# Shaping a minibinder against a NIPSNAP family protein

The target is a NIPSNAP family protein from Actinomycetes: MIVELRRYTLRPGRRDELIDLFDREFVDSQEQVGMSVLGRFRDLDRPDMFVWLRGFPDMALRGRALREFYSGPVWKEHGPAANATMLDSDDVLLLRAVVPPPAWPAATLTATIWYRDRPFDAAFTAWFTAQDSGALAVLTTEYAENNFPPLPVREGEHAFVWFTAATPRLTPPDHFEIVKTEQLRLSR

The starting design is a helical minibinder of 67 residues: SLSMSEAELRERWKRMSFEELLEEAFELWEASQGGDSEANAEYFDFMFFLTKEERAEFRRRRAERRR

The site combines a helical surface, including target Arg67, Tyr70, Lys76 and Asn83, with loops. One target loop carries Leu87 and the acidic Asp88 and Asp90, while another presents the nonpolar rings of Phe148, Pro149, Pro150 and Pro152, followed by Glu155. The binder meets them mainly with helices 3 and 4. All structures and outcomes here come from computational prediction, not measurement.

## 1. Ser37Glu and Phe48Asp

Following Ser37Glu and Phe48Asp, the binder is predicted to bind less tightly than the starting design. Originally, Ser37 rests against target Lys76, and Phe48 lies against target Arg67, Phe148, Pro149 and Pro150. The mutant cannot be placed reliably, so its contacts are unknown, but a carboxylate probably suits that largely nonpolar patch poorly.

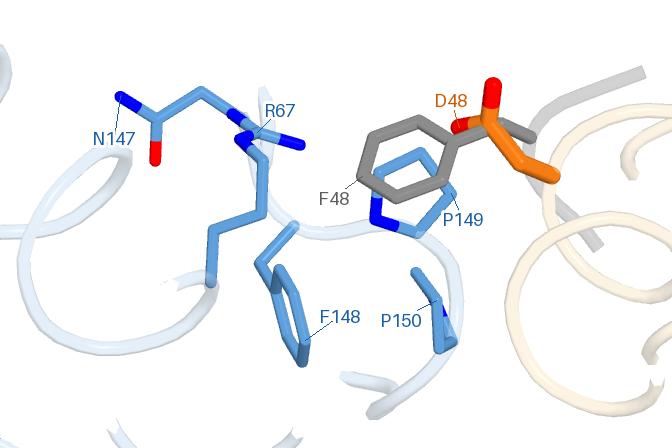
Phe48Asp, with the old side chain in gray, the new one in orange, and target Arg67 and Asn147 to Pro150 in blue. Only one of the repeated predictions is pictured each time, with dashes for its possible hydrogen bonds; the text goes by what most predictions agree on, which may be fewer bonds.

## 2. Phe48Leu and Arg62Met

Introduced into the starting design, Phe48Leu and Arg62Met are a large setback for predicted binding. Leucine keeps position 48 hydrophobic but lacks the ring, and methionine cannot reproduce the salt bridge from Arg62, on helix 4, to target Asp90. No trustworthy pose emerges, and either loss could be responsible.

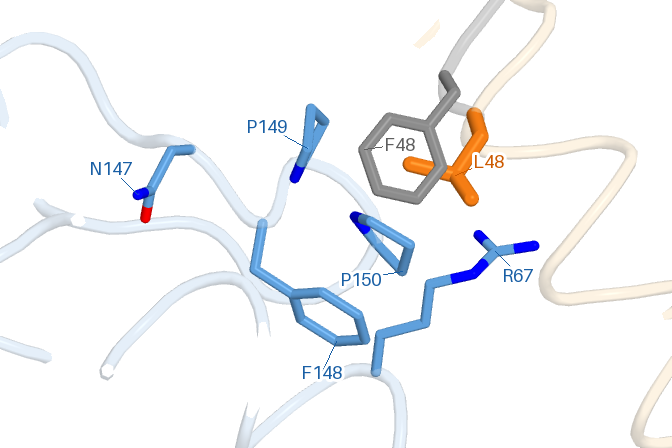
Phe48Leu beside target Arg67, Phe148, Pro149 and Pro150.

## 3. Phe48Gly and Arg62Ala

With Phe48Gly and Arg62Ala, computed affinity is greatly diminished versus the start. Both the aromatic ring and the charge facing target Asp90 are gone, and glycine may also loosen helix 3. The binder's placement is again too uncertain to interpret.

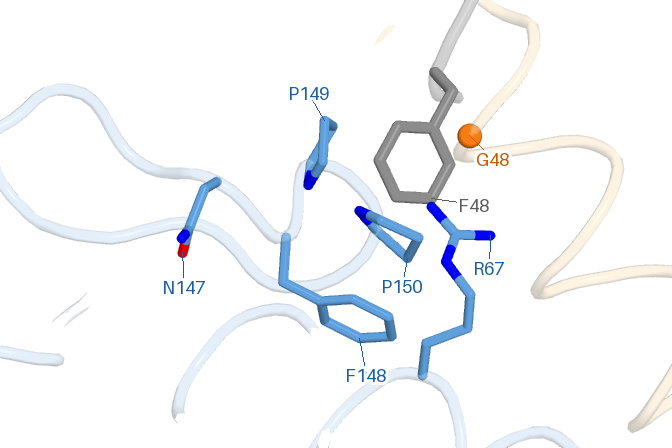
Phe48Gly with target Arg67 and Asn147 to Pro150.

## 4. Arg67Gln

Following Arg67Gln at its own C-terminus, the binder is expected to bind about as tightly as before. Neither side chain makes a lasting contact with the target from this loop position, which fits the result. The starting design remains the best so far.

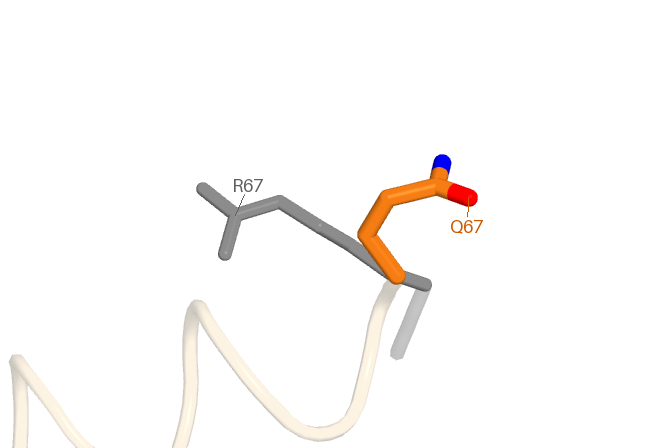
Binder substitution Arg67Gln, with no target residue close enough to draw.

## 5. Gln33Asp and Phe48Leu

Together, Gln33Asp and Phe48Leu are a setback for modelled binding. Gln33, on helix 2, leans on target Asn83, whereas the shorter aspartate only grazes target Pro80, Asn83 and Ala84. Leu48 keeps target Pro149 and Pro150 but loses target Arg67 and Phe148. Thinner packing seems to outweigh a new hydrogen bond from binder Arg66 to the backbone of target Met86.

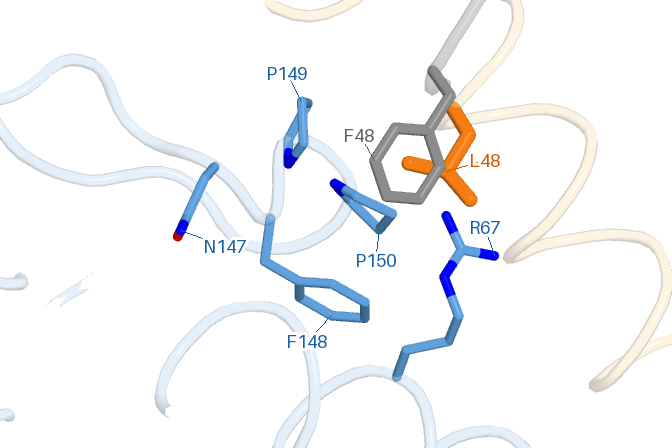
Phe48Leu alongside target Arg67 and Asn147 to Pro150.

## 6. Gln33Met

With Gln33Met, predicted affinity improves over the start. Methionine lies against target Asn83 just as glutamine does, and binder Asn40 gains a hydrogen bond to target Trp75. A side chain of similar reach that is cheaper to strip of water may suit this spot better. The mutant becomes the best design so far.

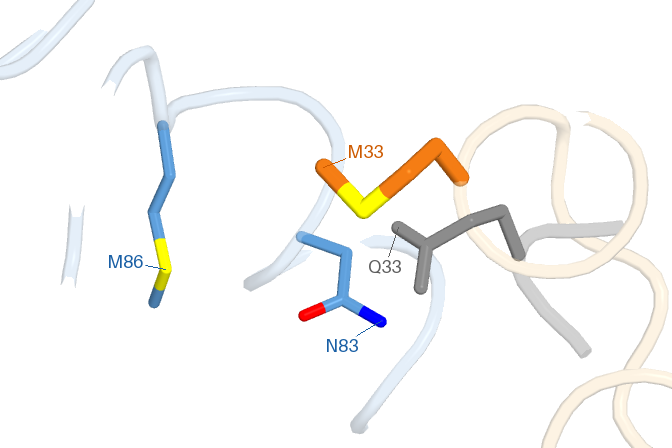
Gln33Met next to target Asn83 and Met86.

## 7. Tyr43Phe and Phe44Ile

Following Tyr43Phe and Phe44Ile on helix 3, the binder is predicted to bind more tightly than the best design so far. Position 43 has no persistent contact either way, while Ile44 keeps target Tyr70 and Pro150 but gives up target Phe148.

Around them, binder Asp45 gains a salt bridge to target Arg67, and binder Asn40 switches its hydrogen bond from target Trp75 to the backbone of target Tyr70. Binder Arg66 settles against target Leu87, although binder Arg59 loses its bond to the target Pro150 backbone. The smaller isoleucine may let the helix seat differently, but the substitutions are not separated. Both carry forward.

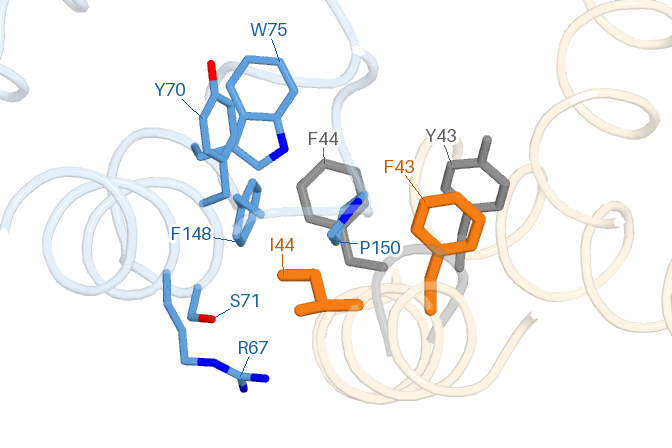
Tyr43Phe and Phe44Ile near target Arg67, Tyr70, Trp75, Phe148 and Pro150.

## 8. Met47Ile and Arg62Tyr

Introduced into this binder, Met47Ile and Arg62Tyr are a major setback for computed binding. Ile47 touches target Pro149 as well as the Pro150 that methionine covers, and binder Ile44 reaches target Phe148. Tyr62, however, finds no stable partner to replace target Asp90, making the lost salt bridge the likelier cause.

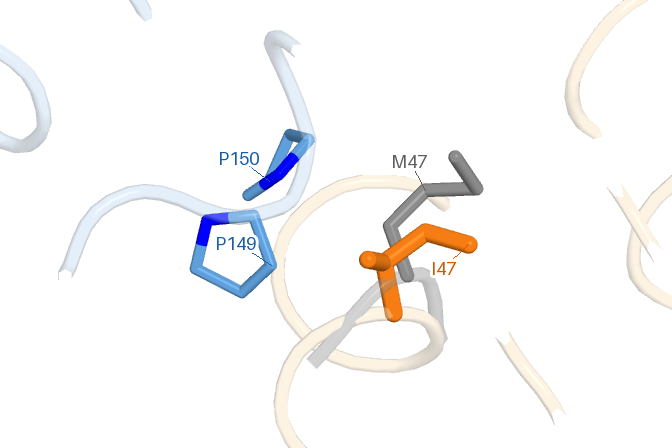
Met47Ile beside target Pro149 and Pro150.

## 9. Ile44Phe and Ala63Pro

With Ile44Phe and Ala63Pro, predicted affinity falls far below that of the best design so far. Phe44 regains target Phe148, and binder Arg59 again bonds to the target Pro150 backbone. But binder Asp45 loses its salt bridge, and binder Arg66 leaves target Leu87 and sits near the like charge of target Arg11. Position 63 makes no steady contact as either residue, so any harm from proline probably comes from distorting helix 4.

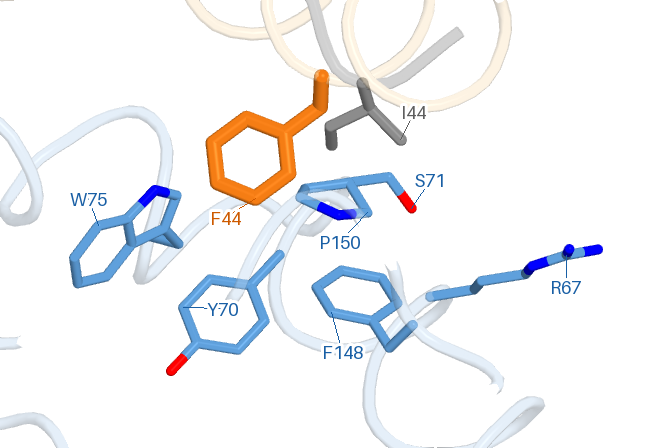
Ile44Phe among target Arg67, Tyr70, Trp75, Phe148 and Pro150.

## 10. Phe48Leu

Following Phe48Leu alone, the binder is expected to bind far less tightly. Leucine still meets target Pro149 and Pro150 but no longer reaches target Arg67 or Phe148. This mutant isolates position 48 and suggests that hydrophobicity is not enough: the broad, flat ring appears necessary to span the patch.

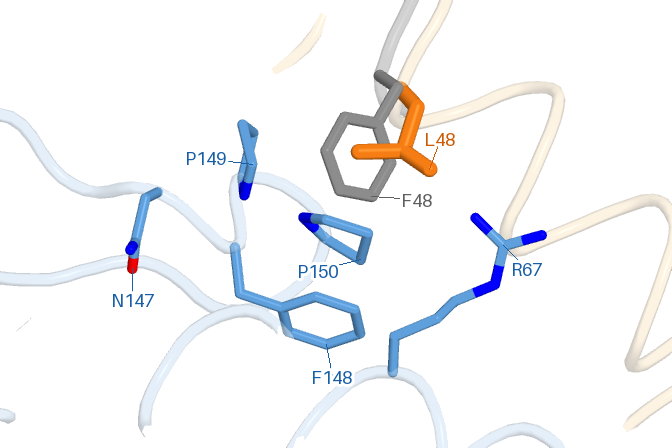
Phe48Leu facing target Arg67, Phe148, Pro149 and Pro150.

## 11. Arg66His

Introduced near the end of helix 4, Arg66His is a setback for predicted binding. In the best design so far, Arg66 makes a backbone hydrogen bond with target Arg11, bonds to target Asn83 and rests on target Leu87. Histidine sustains none of these contacts, plausibly because it is shorter and mostly uncharged.

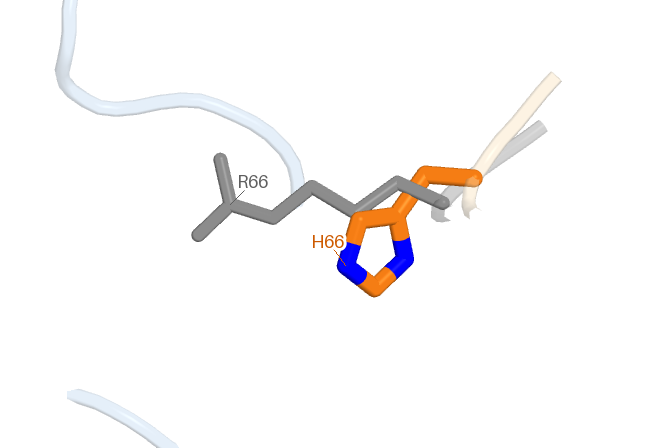
Arg66His, with the old binder laid onto the new pose and no target residue near enough to draw.

## 12. Trp29Lys and Arg59Lys

With Trp29Lys and Arg59Lys, modelled affinity is roughly retained. Trp29 only brushes target Asn83, and Lys29 makes no lasting contact. Lys59 stays against target Pro152 while its backbone partner shifts from target Pro149 to Val153. Binder Phe43 and Met47 pick up target Pro150 and Pro149, respectively, but binder Arg66 leaves target Leu87. The changes seem to cancel, and neither substitution is kept.

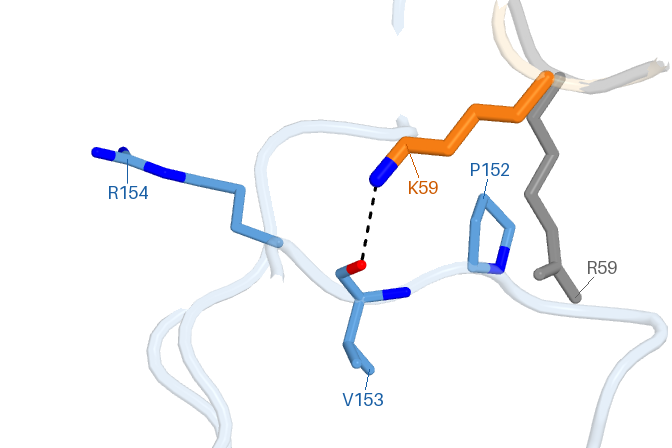
Arg59Lys near target Pro152, Val153 and Arg154, with the old binder laid onto the new pose.

## 13. Lys14Ser and Arg59Tyr

Following Lys14Ser and Arg59Tyr, the binder is predicted to bind more tightly. Tyr59 keeps arginine's contact with target Pro152 and hydrogen-bonds to the target backbone at Pro150 as well as Pro149. Binder Phe43, Met47 and Arg66 show the same gains and loss as in the previous mutant. Position 14, on helix 1, has no steady contact before or after, so a ring with a polar tip at 59 is the likelier contributor, though it is not tested alone. Both substitutions carry forward.

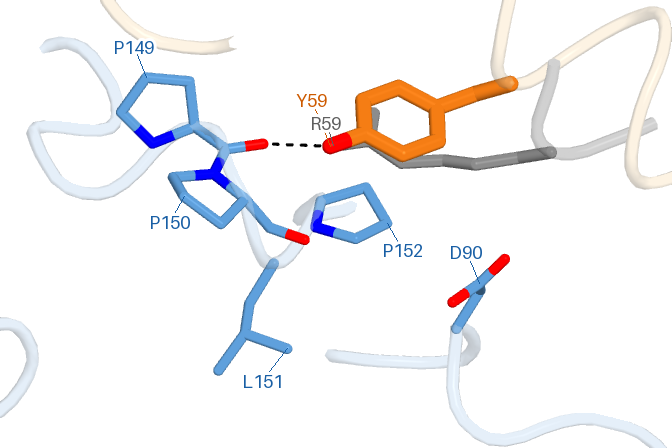
Arg59Tyr with target Asp90 and Pro149 to Pro152.

## 14. Asn40Asp and Arg66Lys

In this new background, Asn40Asp and Arg66Lys are a setback for computed binding. Arg66 now lies against target Asp88 and forms salt bridges with target Asp88 and Asp90; lysine keeps the bridges but loses the packing. Asp40 bonds to target Trp75 instead of the target Tyr70 backbone. Binder Ser37 gains a bond to the target Lys76 backbone, but binder Asp45 loses target Arg67. Either substitution could account for the decline.

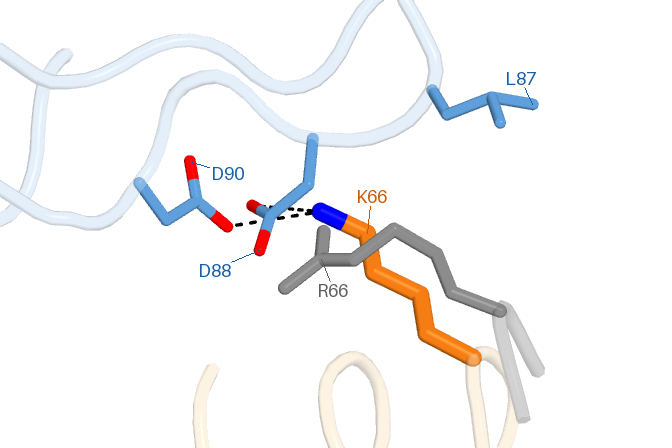
Arg66Lys beside target Leu87, Asp88 and Asp90.

## 15. Ser32Ala

With Ser32Ala, predicted affinity stays about level with the best design so far. Neither residue engages the target consistently from this helix 2 position, so the hydroxyl appears dispensable. The substitution is not kept.

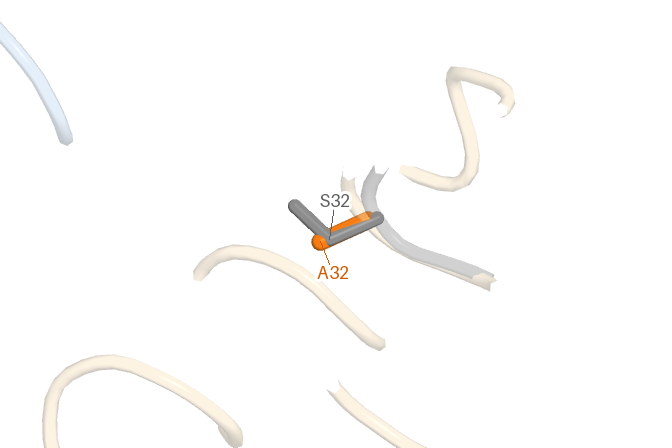
Ser32Ala, with no target residue close enough to show.

## 16. Trp29His and Met47Ile

Following Trp29His and Met47Ile, the binder is expected to bind about as tightly as before. Position 29 has no stable contact in either form, Ile47 covers target Pro149 and Pro150 as methionine does, and binder Ile44 gains target Phe148. Neither substitution is kept, but the apparent tolerance of Ile47 points further toward Arg62Tyr as the problem in mutant 8.

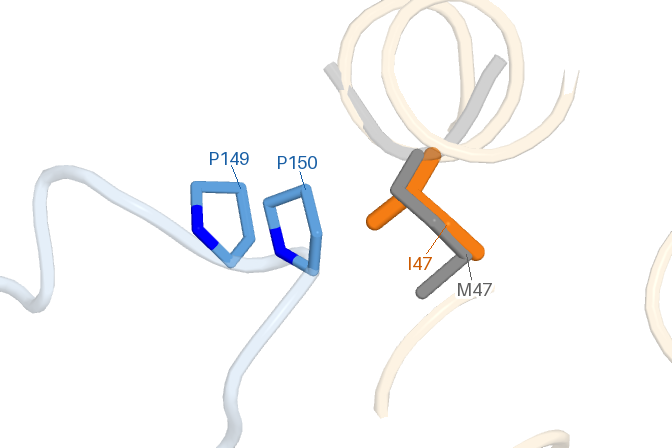
Met47Ile with target Pro149 and Pro150.

## The resulting design and what the target favors

The best design overall is mutant 13, which carries Lys14Ser, Gln33Met, Tyr43Phe, Phe44Ile and Arg59Tyr. Its interface is modelled with confidence, and its predicted binding is far better than that of the start.

Its sequence is: SLSMSEAELRERWSRMSFEELLEEAFELWEASMGGDSEANAEFIDFMFFLTKEERAEFYRRRAERRR

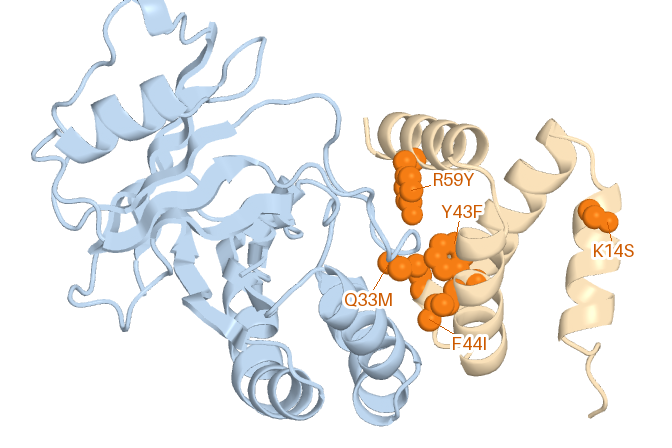
The whole final complex, with the target in pale blue, the binder in pale orange and side chains that differ from the start as orange spheres.

The predictions favor a hydrophobic face on helix 3 against the target's proline-rich loop. Binder Phe48 is the clearest requirement, with its ring spanning target Arg67 and Asn147 to Pro150. Beside it, the binder does well with Phe43 and Ile44 together, and with methionine or isoleucine at 47. Methionine is preferred at binder position 33, against target Asn83, and probably tyrosine at 59, where it combines packing with hydrogen bonds to the loop's backbone.

Around this core, the models favor complementary charges: binder Asp45 with target Arg67, binder Lys52 with target Glu155, and binder arginines at 62 and 66 facing the acidic loop that holds target Asp88 and Asp90. The first two pairings rest on modelled contacts alone, since neither position is varied. The predictions argue against smaller, nonaromatic residues at binder position 48 and histidine at 66. Less directly, because these come only in paired substitutions, they also discourage removing the charge at 62 or putting proline within helix 4.